A binder for this site on Immunity protein 22, from Enterobacteriaceae, faces two kinds of chemistry side by side. The target's strands expose nonpolar side chains, while acidic residues crowd around them, and burying a carboxylate is costly unless it finds a polar partner. Here a nanobody is mutated against that surface, with each design built on the running best. All structures and binding effects are computed estimates that only experiments could confirm.

Target sequence: MSRDFSVYLHAAKMPAPPAWRAEIKQQGFACDLDDDFDPLTFSGFLPCPVEEKISGFEYYARELDDDDFAELDGVQPFNYSITFCAGSRPAETMAALAAASCLAKLSGGVLYDFYSGEMILAEHAVEWAKSQTA

Starting nanobody: EVQLVESGGGLVQPGGSLTLSCAASGFTSRPTPMAWYRQAPGKKRELVAGIFRGGRAFYMDSVKGRFTISRDNAKNSVYLQMNSLRAEDTAVYYCARISYSGYSGENYDHWGQGTLVTVSS

Predicted complex (target, then binder):
């Protein structure tokens, strides 16, 4: 079953990809993010090898509009979303969880799990992501 | 349309070396992540090494320290330097463009015809 996530954030808080990759390692995820891209403009597949497999996710960066604010209750100061589309394999879900949770933590944003409908705050995102891979 | 052509395979003795090449055509102006896979007779195709668009490489444990992947974006080419070859490295080697549909069965973005490496006395 494929898994999709979004991270809502302020564009000014977007980490540089090497710092994002370093955080993924520091948190103990076995995931090696491709870190040579512009995180605000890139769209496409980001490889993120996990253990002995190529893994990764489709990456989509987008400015938020009025319809997006209605879904976010309009009270959040976020102006950007990053969507992570993982395929059905566990390594792909793990790569997306690792990347999305660390982005939420570093940016002070919120992680949205399209499968469960849950919003996860930055301070809980990494712990939540680890609970999803156990 | 993207096309990938592998070359450089052959017969080599254990401990020997070979350099495989993958020539790509039809790519956009930006480099894409690429990988080498191999398939031995009767076995599943397996990842060997990959290279991110910026040139950083990653390797499977079975080849780490013996194989080196590199790229030349001006020539749209990817290389696999194989040293200290062993009998278990005998396989058809394929290069591929890494994509969302990945290497799951028939959904790899592109495969070439492959190049045969035989390591034998």

The first design changes the binder's R to S at position 53, in CDR2, and Y to N at position 100, in CDR3. R53 forms a salt bridge with target D34 and rests against F42, while Y100 lies on target F45 and G87. This variant should bind less tightly than the starting nanobody. It cannot be placed reliably on the target, and the effects of the two mutations cannot be separated.

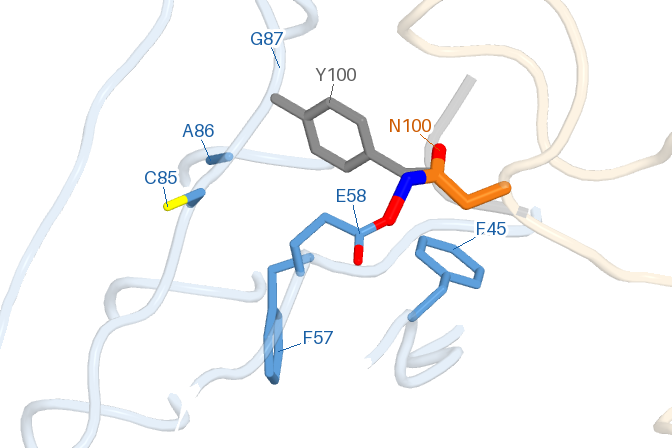
Y to N at position 100, with the old side chain gray, the new one orange, and target residues including F45 and G87 blue. Here and below, any dashes link polar atoms that lie close in one sampled model; the text follows the consensus of the predictions, so the two can differ.

Next comes R to H at position 53 alone, replacing the partner of target D34 and F42. Relative to the running best, this is predicted to weaken the association. No dependable pose emerges, but histidine, shorter and mostly neutral, probably cannot keep the salt bridge.

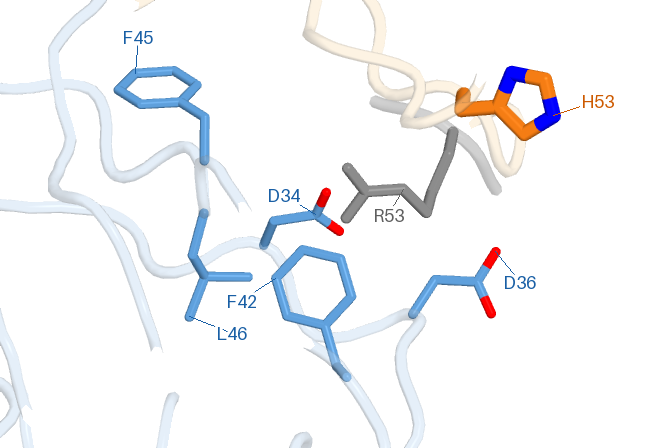
R to H at position 53, near target D34, D36 and F42.

Another design pairs R to V at position 53 with S to Y at position 99, in CDR3. The arginine meets target D34 and F42, whereas the serine only grazes F45. The expected effect on affinity is detrimental. The new contacts are uncertain; lost charge, added bulk or both could be responsible.

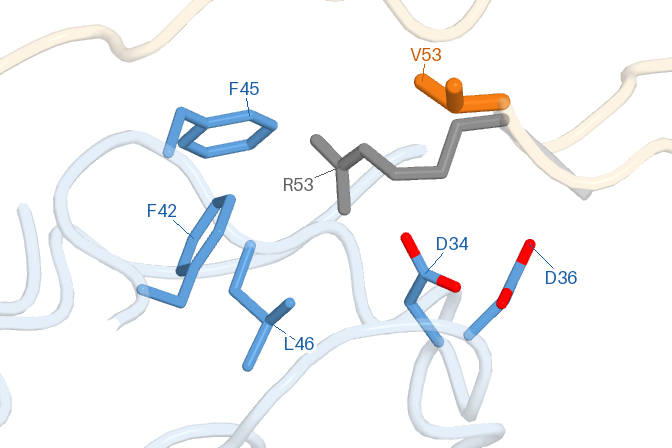
R to V at position 53, near target D34 and F42.

Mutating Y to M at position 100 puts a flexible chain in place of the ring that covers target F45 and G87. Predicted recognition of the target is poorer than in the running best. The binding geometry is unresolved, though methionine may substitute poorly for that flat ring.

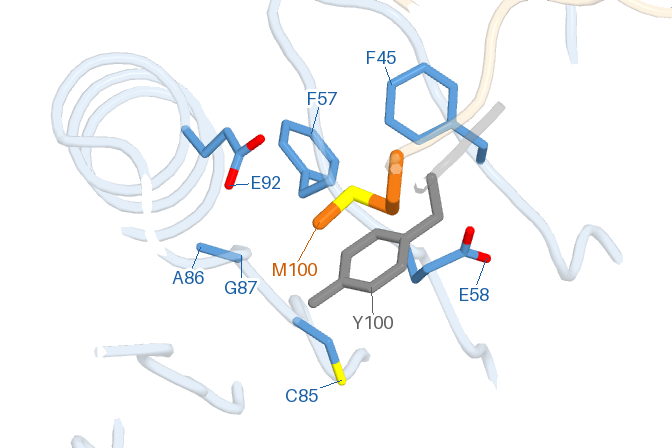
Y to M at position 100, with target F45, G87 and E92.

With Y to R at position 100, the same ring over F45 and G87 gives way to a positive charge. What this does to computed binding is leave it about as is, and the starting nanobody remains the running best. R100 just brushes target F45 and E58. Attraction to the acidic surroundings may offset the lost packing, so a ring does not appear essential here.

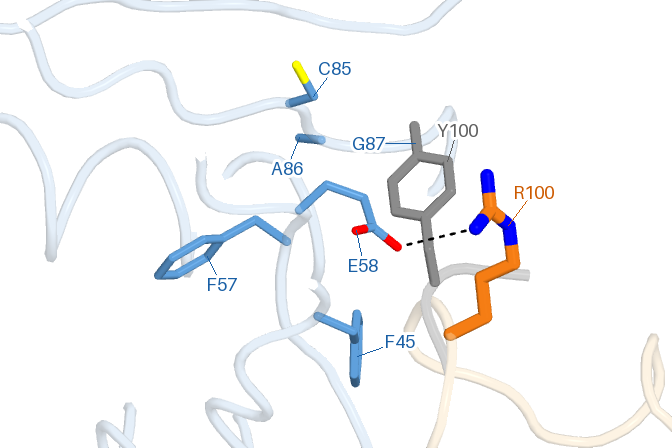
Y to R at position 100, with target F45, E58 and G87.

The next design combines F to W at position 58, in CDR2, with I to F at position 98, in CDR3. Both original residues touch target I54, with F58 also on P49 and I98 on P47. The variant should bind far less tightly than the running best. It has no trustworthy pose; one or both larger side chains may crowd this nonpolar patch.

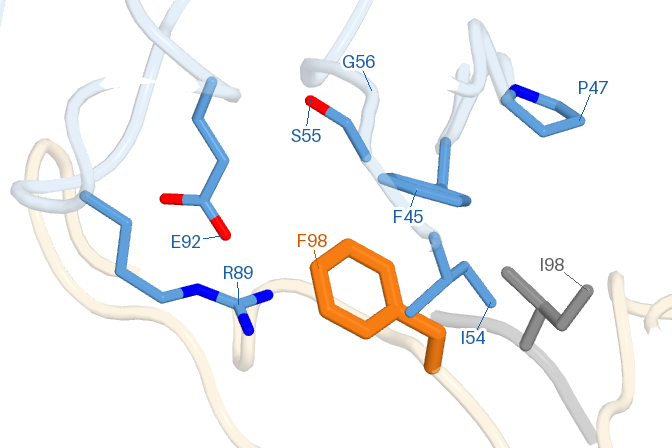
I to F at position 98, with target F45, P47 and I54.

P to F at position 33, in CDR1, is then tried with F to L at position 58. The proline sits on target P47, and the original phenylalanine on P49 and I54. Relative to the running best, the pair weakens the modelled association. With no settled pose, contacts cannot say which mutation is responsible.

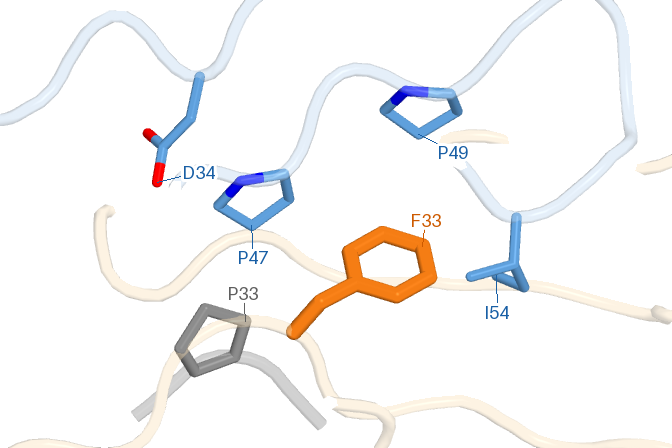
P to F at position 33, with target P47, P49 and I54.

R to S at position 53 now returns on its own, removing the side chain that reaches target D34 and F42. The predicted effect on affinity is strongly detrimental. Although the complex is again uncertain, every replacement tried here suggests that arginine's charge and reach matter in the starting nanobody. Why serine costs less alongside N100 is unexplained.

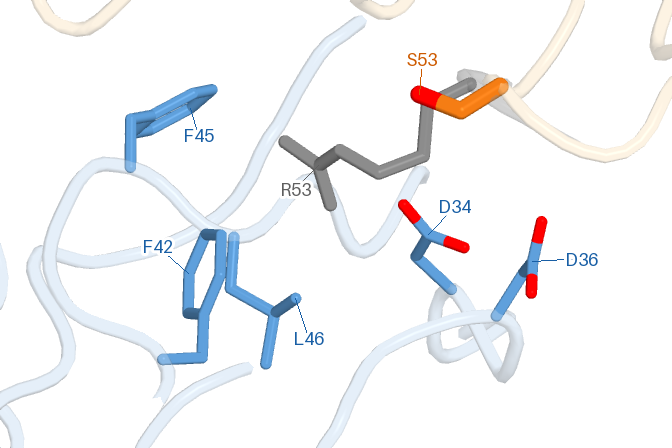
R to S at position 53, near target D34, D36 and F42.

Mutating P to M at position 33 offers a longer, unbranched side chain where proline meets target P47. Predicted recognition is improved, and this design becomes the running best. M33 touches both P47 and P49, and binder R53 gains a hydrogen bond to the backbone of target D36. Methionine probably bends to cover more of the nonpolar surface.

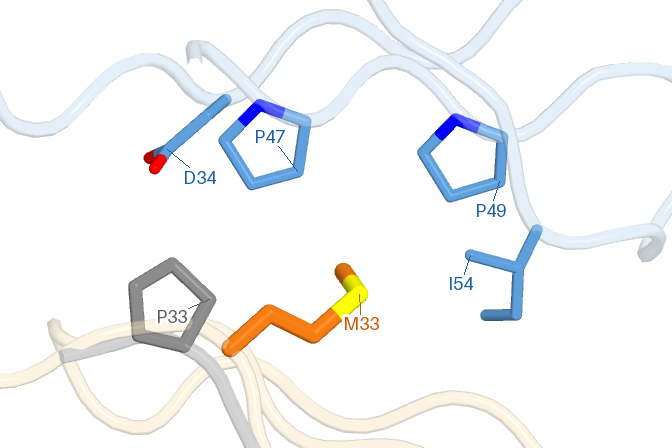
P to M at position 33, with target P47, P49 and I54.

With M33 in place, the following design changes G to D at position 102, a CDR3 residue with no lasting target contact. What this does to predicted binding is strengthen it greatly, so D102 is carried forward. The aspartate makes no steady contact either, and binder N107 loses a hydrogen bond to target E92, so the contacts do not explain the gain. One possibility is that replacing a flexible glycine restricts the loop to useful shapes.

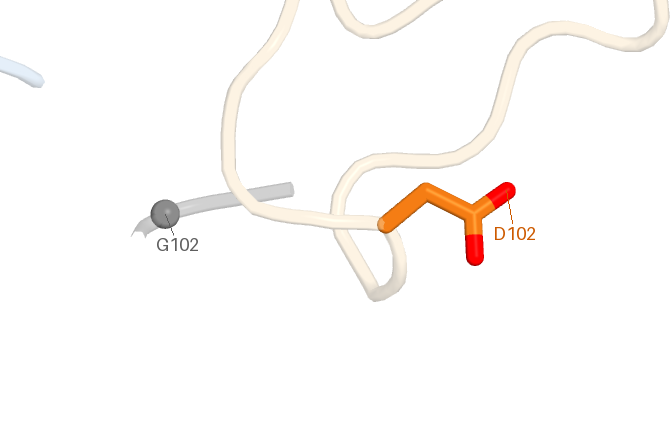
G to D at position 102, with the old binder laid onto the new pose and no target residue close enough to draw.

F to W at position 52 enlarges a CDR2 ring that now lies against target D32, L33, D34 and P49. The variant should bind about as well as the running best, and it is not kept. W52 retains those contacts except L33, while binder T32 picks up target P47, which may be an even trade.

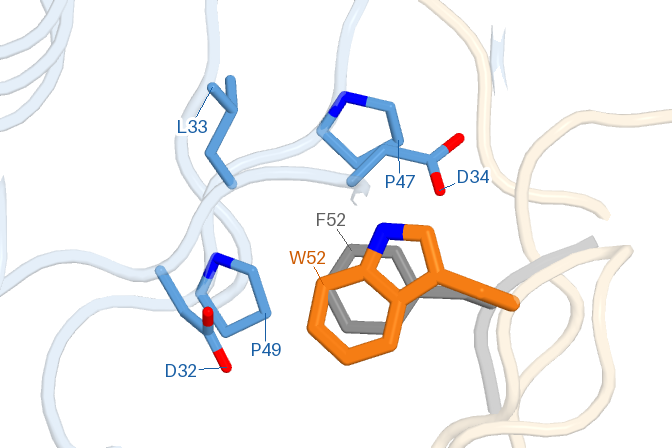
F to W at position 52, with target D32, L33, D34 and P49.

The same F to W at position 52 is next joined by S to T at position 99. F52 covers target D32 through D34 and P49, and S99 skims F45. Relative to the running best, the pair is predicted to strengthen the association, and both mutations are kept. W52 holds all of the old ring's contacts and T99 still only skims F45, but the pose shifts. Binder S101 now meets target S55 and E92, and D102 forms a backbone-to-backbone hydrogen bond with target I54. Since W52 alone makes little difference, the branched threonine probably helps reposition CDR3, though it may need the tryptophan to do so.

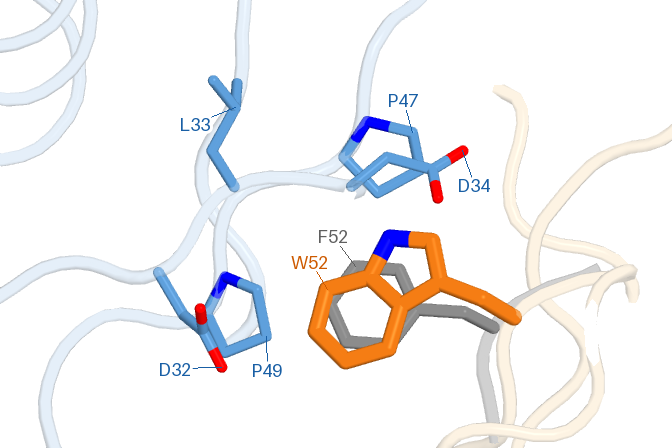
F to W at position 52 in the paired design, with target D32, L33, D34 and P49.

D to S at position 102 alters a residue that by now rests on target K53 and I54 and hydrogen-bonds to the I54 backbone. The expected effect on affinity is detrimental, so D102 stays. S102 has no persistent contact, and binder S101 lets go of target S55 and E92. Binder Y100 and N107 settle on target F45, with N107 also bonding to the I54 backbone, apparently without making up the loss. As aspartate outperforms both glycine and serine, it may favor a loop shape that suits this strand.

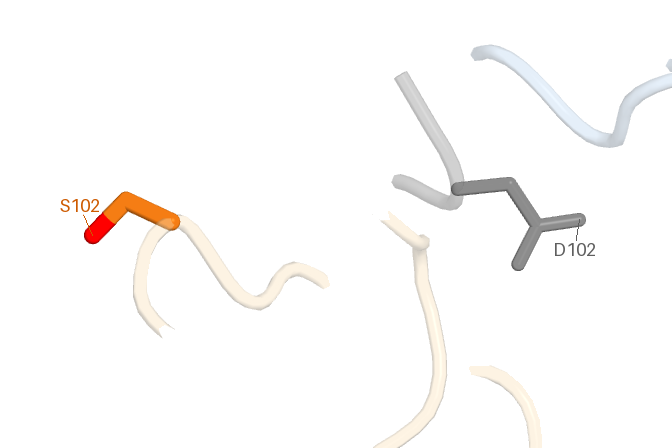
D to S at position 102, with the old binder laid onto the new pose and no target residue near enough to show.

I to V at position 98 trims a carbon from a side chain touching target F45, P47 and I54. Predicted recognition is about equal to that of the running best, which keeps I98. Valine gives up F45 but holds P47 and I54, suggesting that the F45 contact adds little.

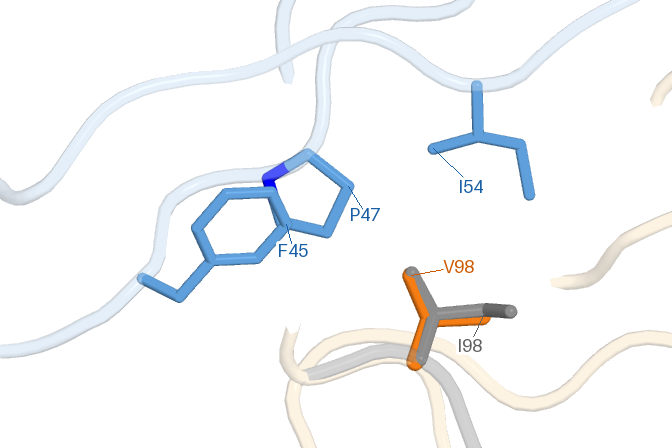
I to V at position 98, with target F45, P47 and I54.

M to F at position 33 places a rigid ring where methionine now spans target P47, P49 and I54. What this does to computed binding is weaken it sharply. F33 touches the same residues, but binder I98 loses target P47, S101 loses S55, and D102 loses its backbone bond with I54. The ring likely displaces CDR3, which would also fit the poor showing of the earlier design containing F33.

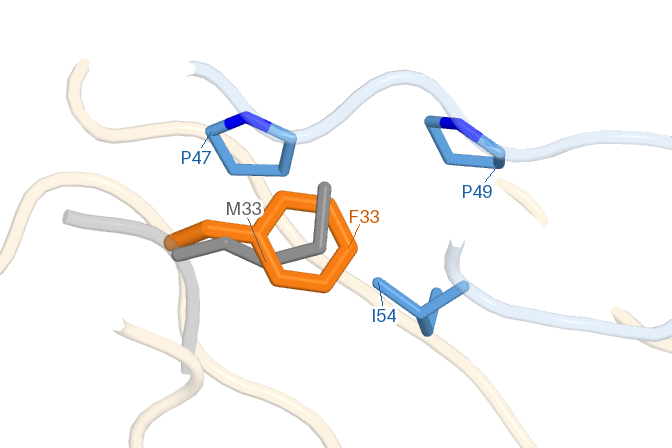
M to F at position 33, with target P47, P49 and I54.

The best design overall carries M33, W52, T99 and D102. Its interface is modelled with confidence, and it is predicted to bind far better than the starting nanobody.

Final sequence: EVQLVESGGGLVQPGGSLTLSCAASGFTSRPTMMAWYRQAPGKKRELVAGIWRGGRAFYMDSVKGRFTISRDNAKNSVYLQMNSLRAEDTAVYYCARITYSDYSGENYDHWGQGTLVTVSS

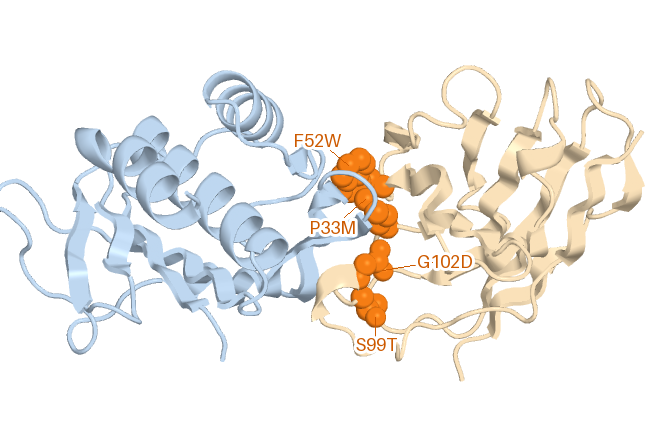
The final complex, with the target pale blue, the binder pale orange, and side chains that differ from the start as orange spheres.

The predictions favor a binder that covers target P47, P49 and I54 with nonpolar side chains of fitting size: flexible methionine at 33, phenylalanine at 58, and isoleucine or valine at 98. Beside that patch, they favor an aromatic ring at 52, with tryptophan helping when paired with T99. Binder R56, never varied, supplies salt bridges to target D32 and D35. R53 is also worth retaining, although it is tested only in the starting nanobody and is not among the final contacts.

In CDR3, the predictions favor aspartate at 102, in a loop that bonds to the backbone of target I54 while binder S101 and Y103 hydrogen-bond to target E92 and the V50 backbone, respectively. They disfavor phenylalanine at 33, enlarging 58 and 98 together, methionine at 100 in the starting nanobody, and glycine or serine at 102.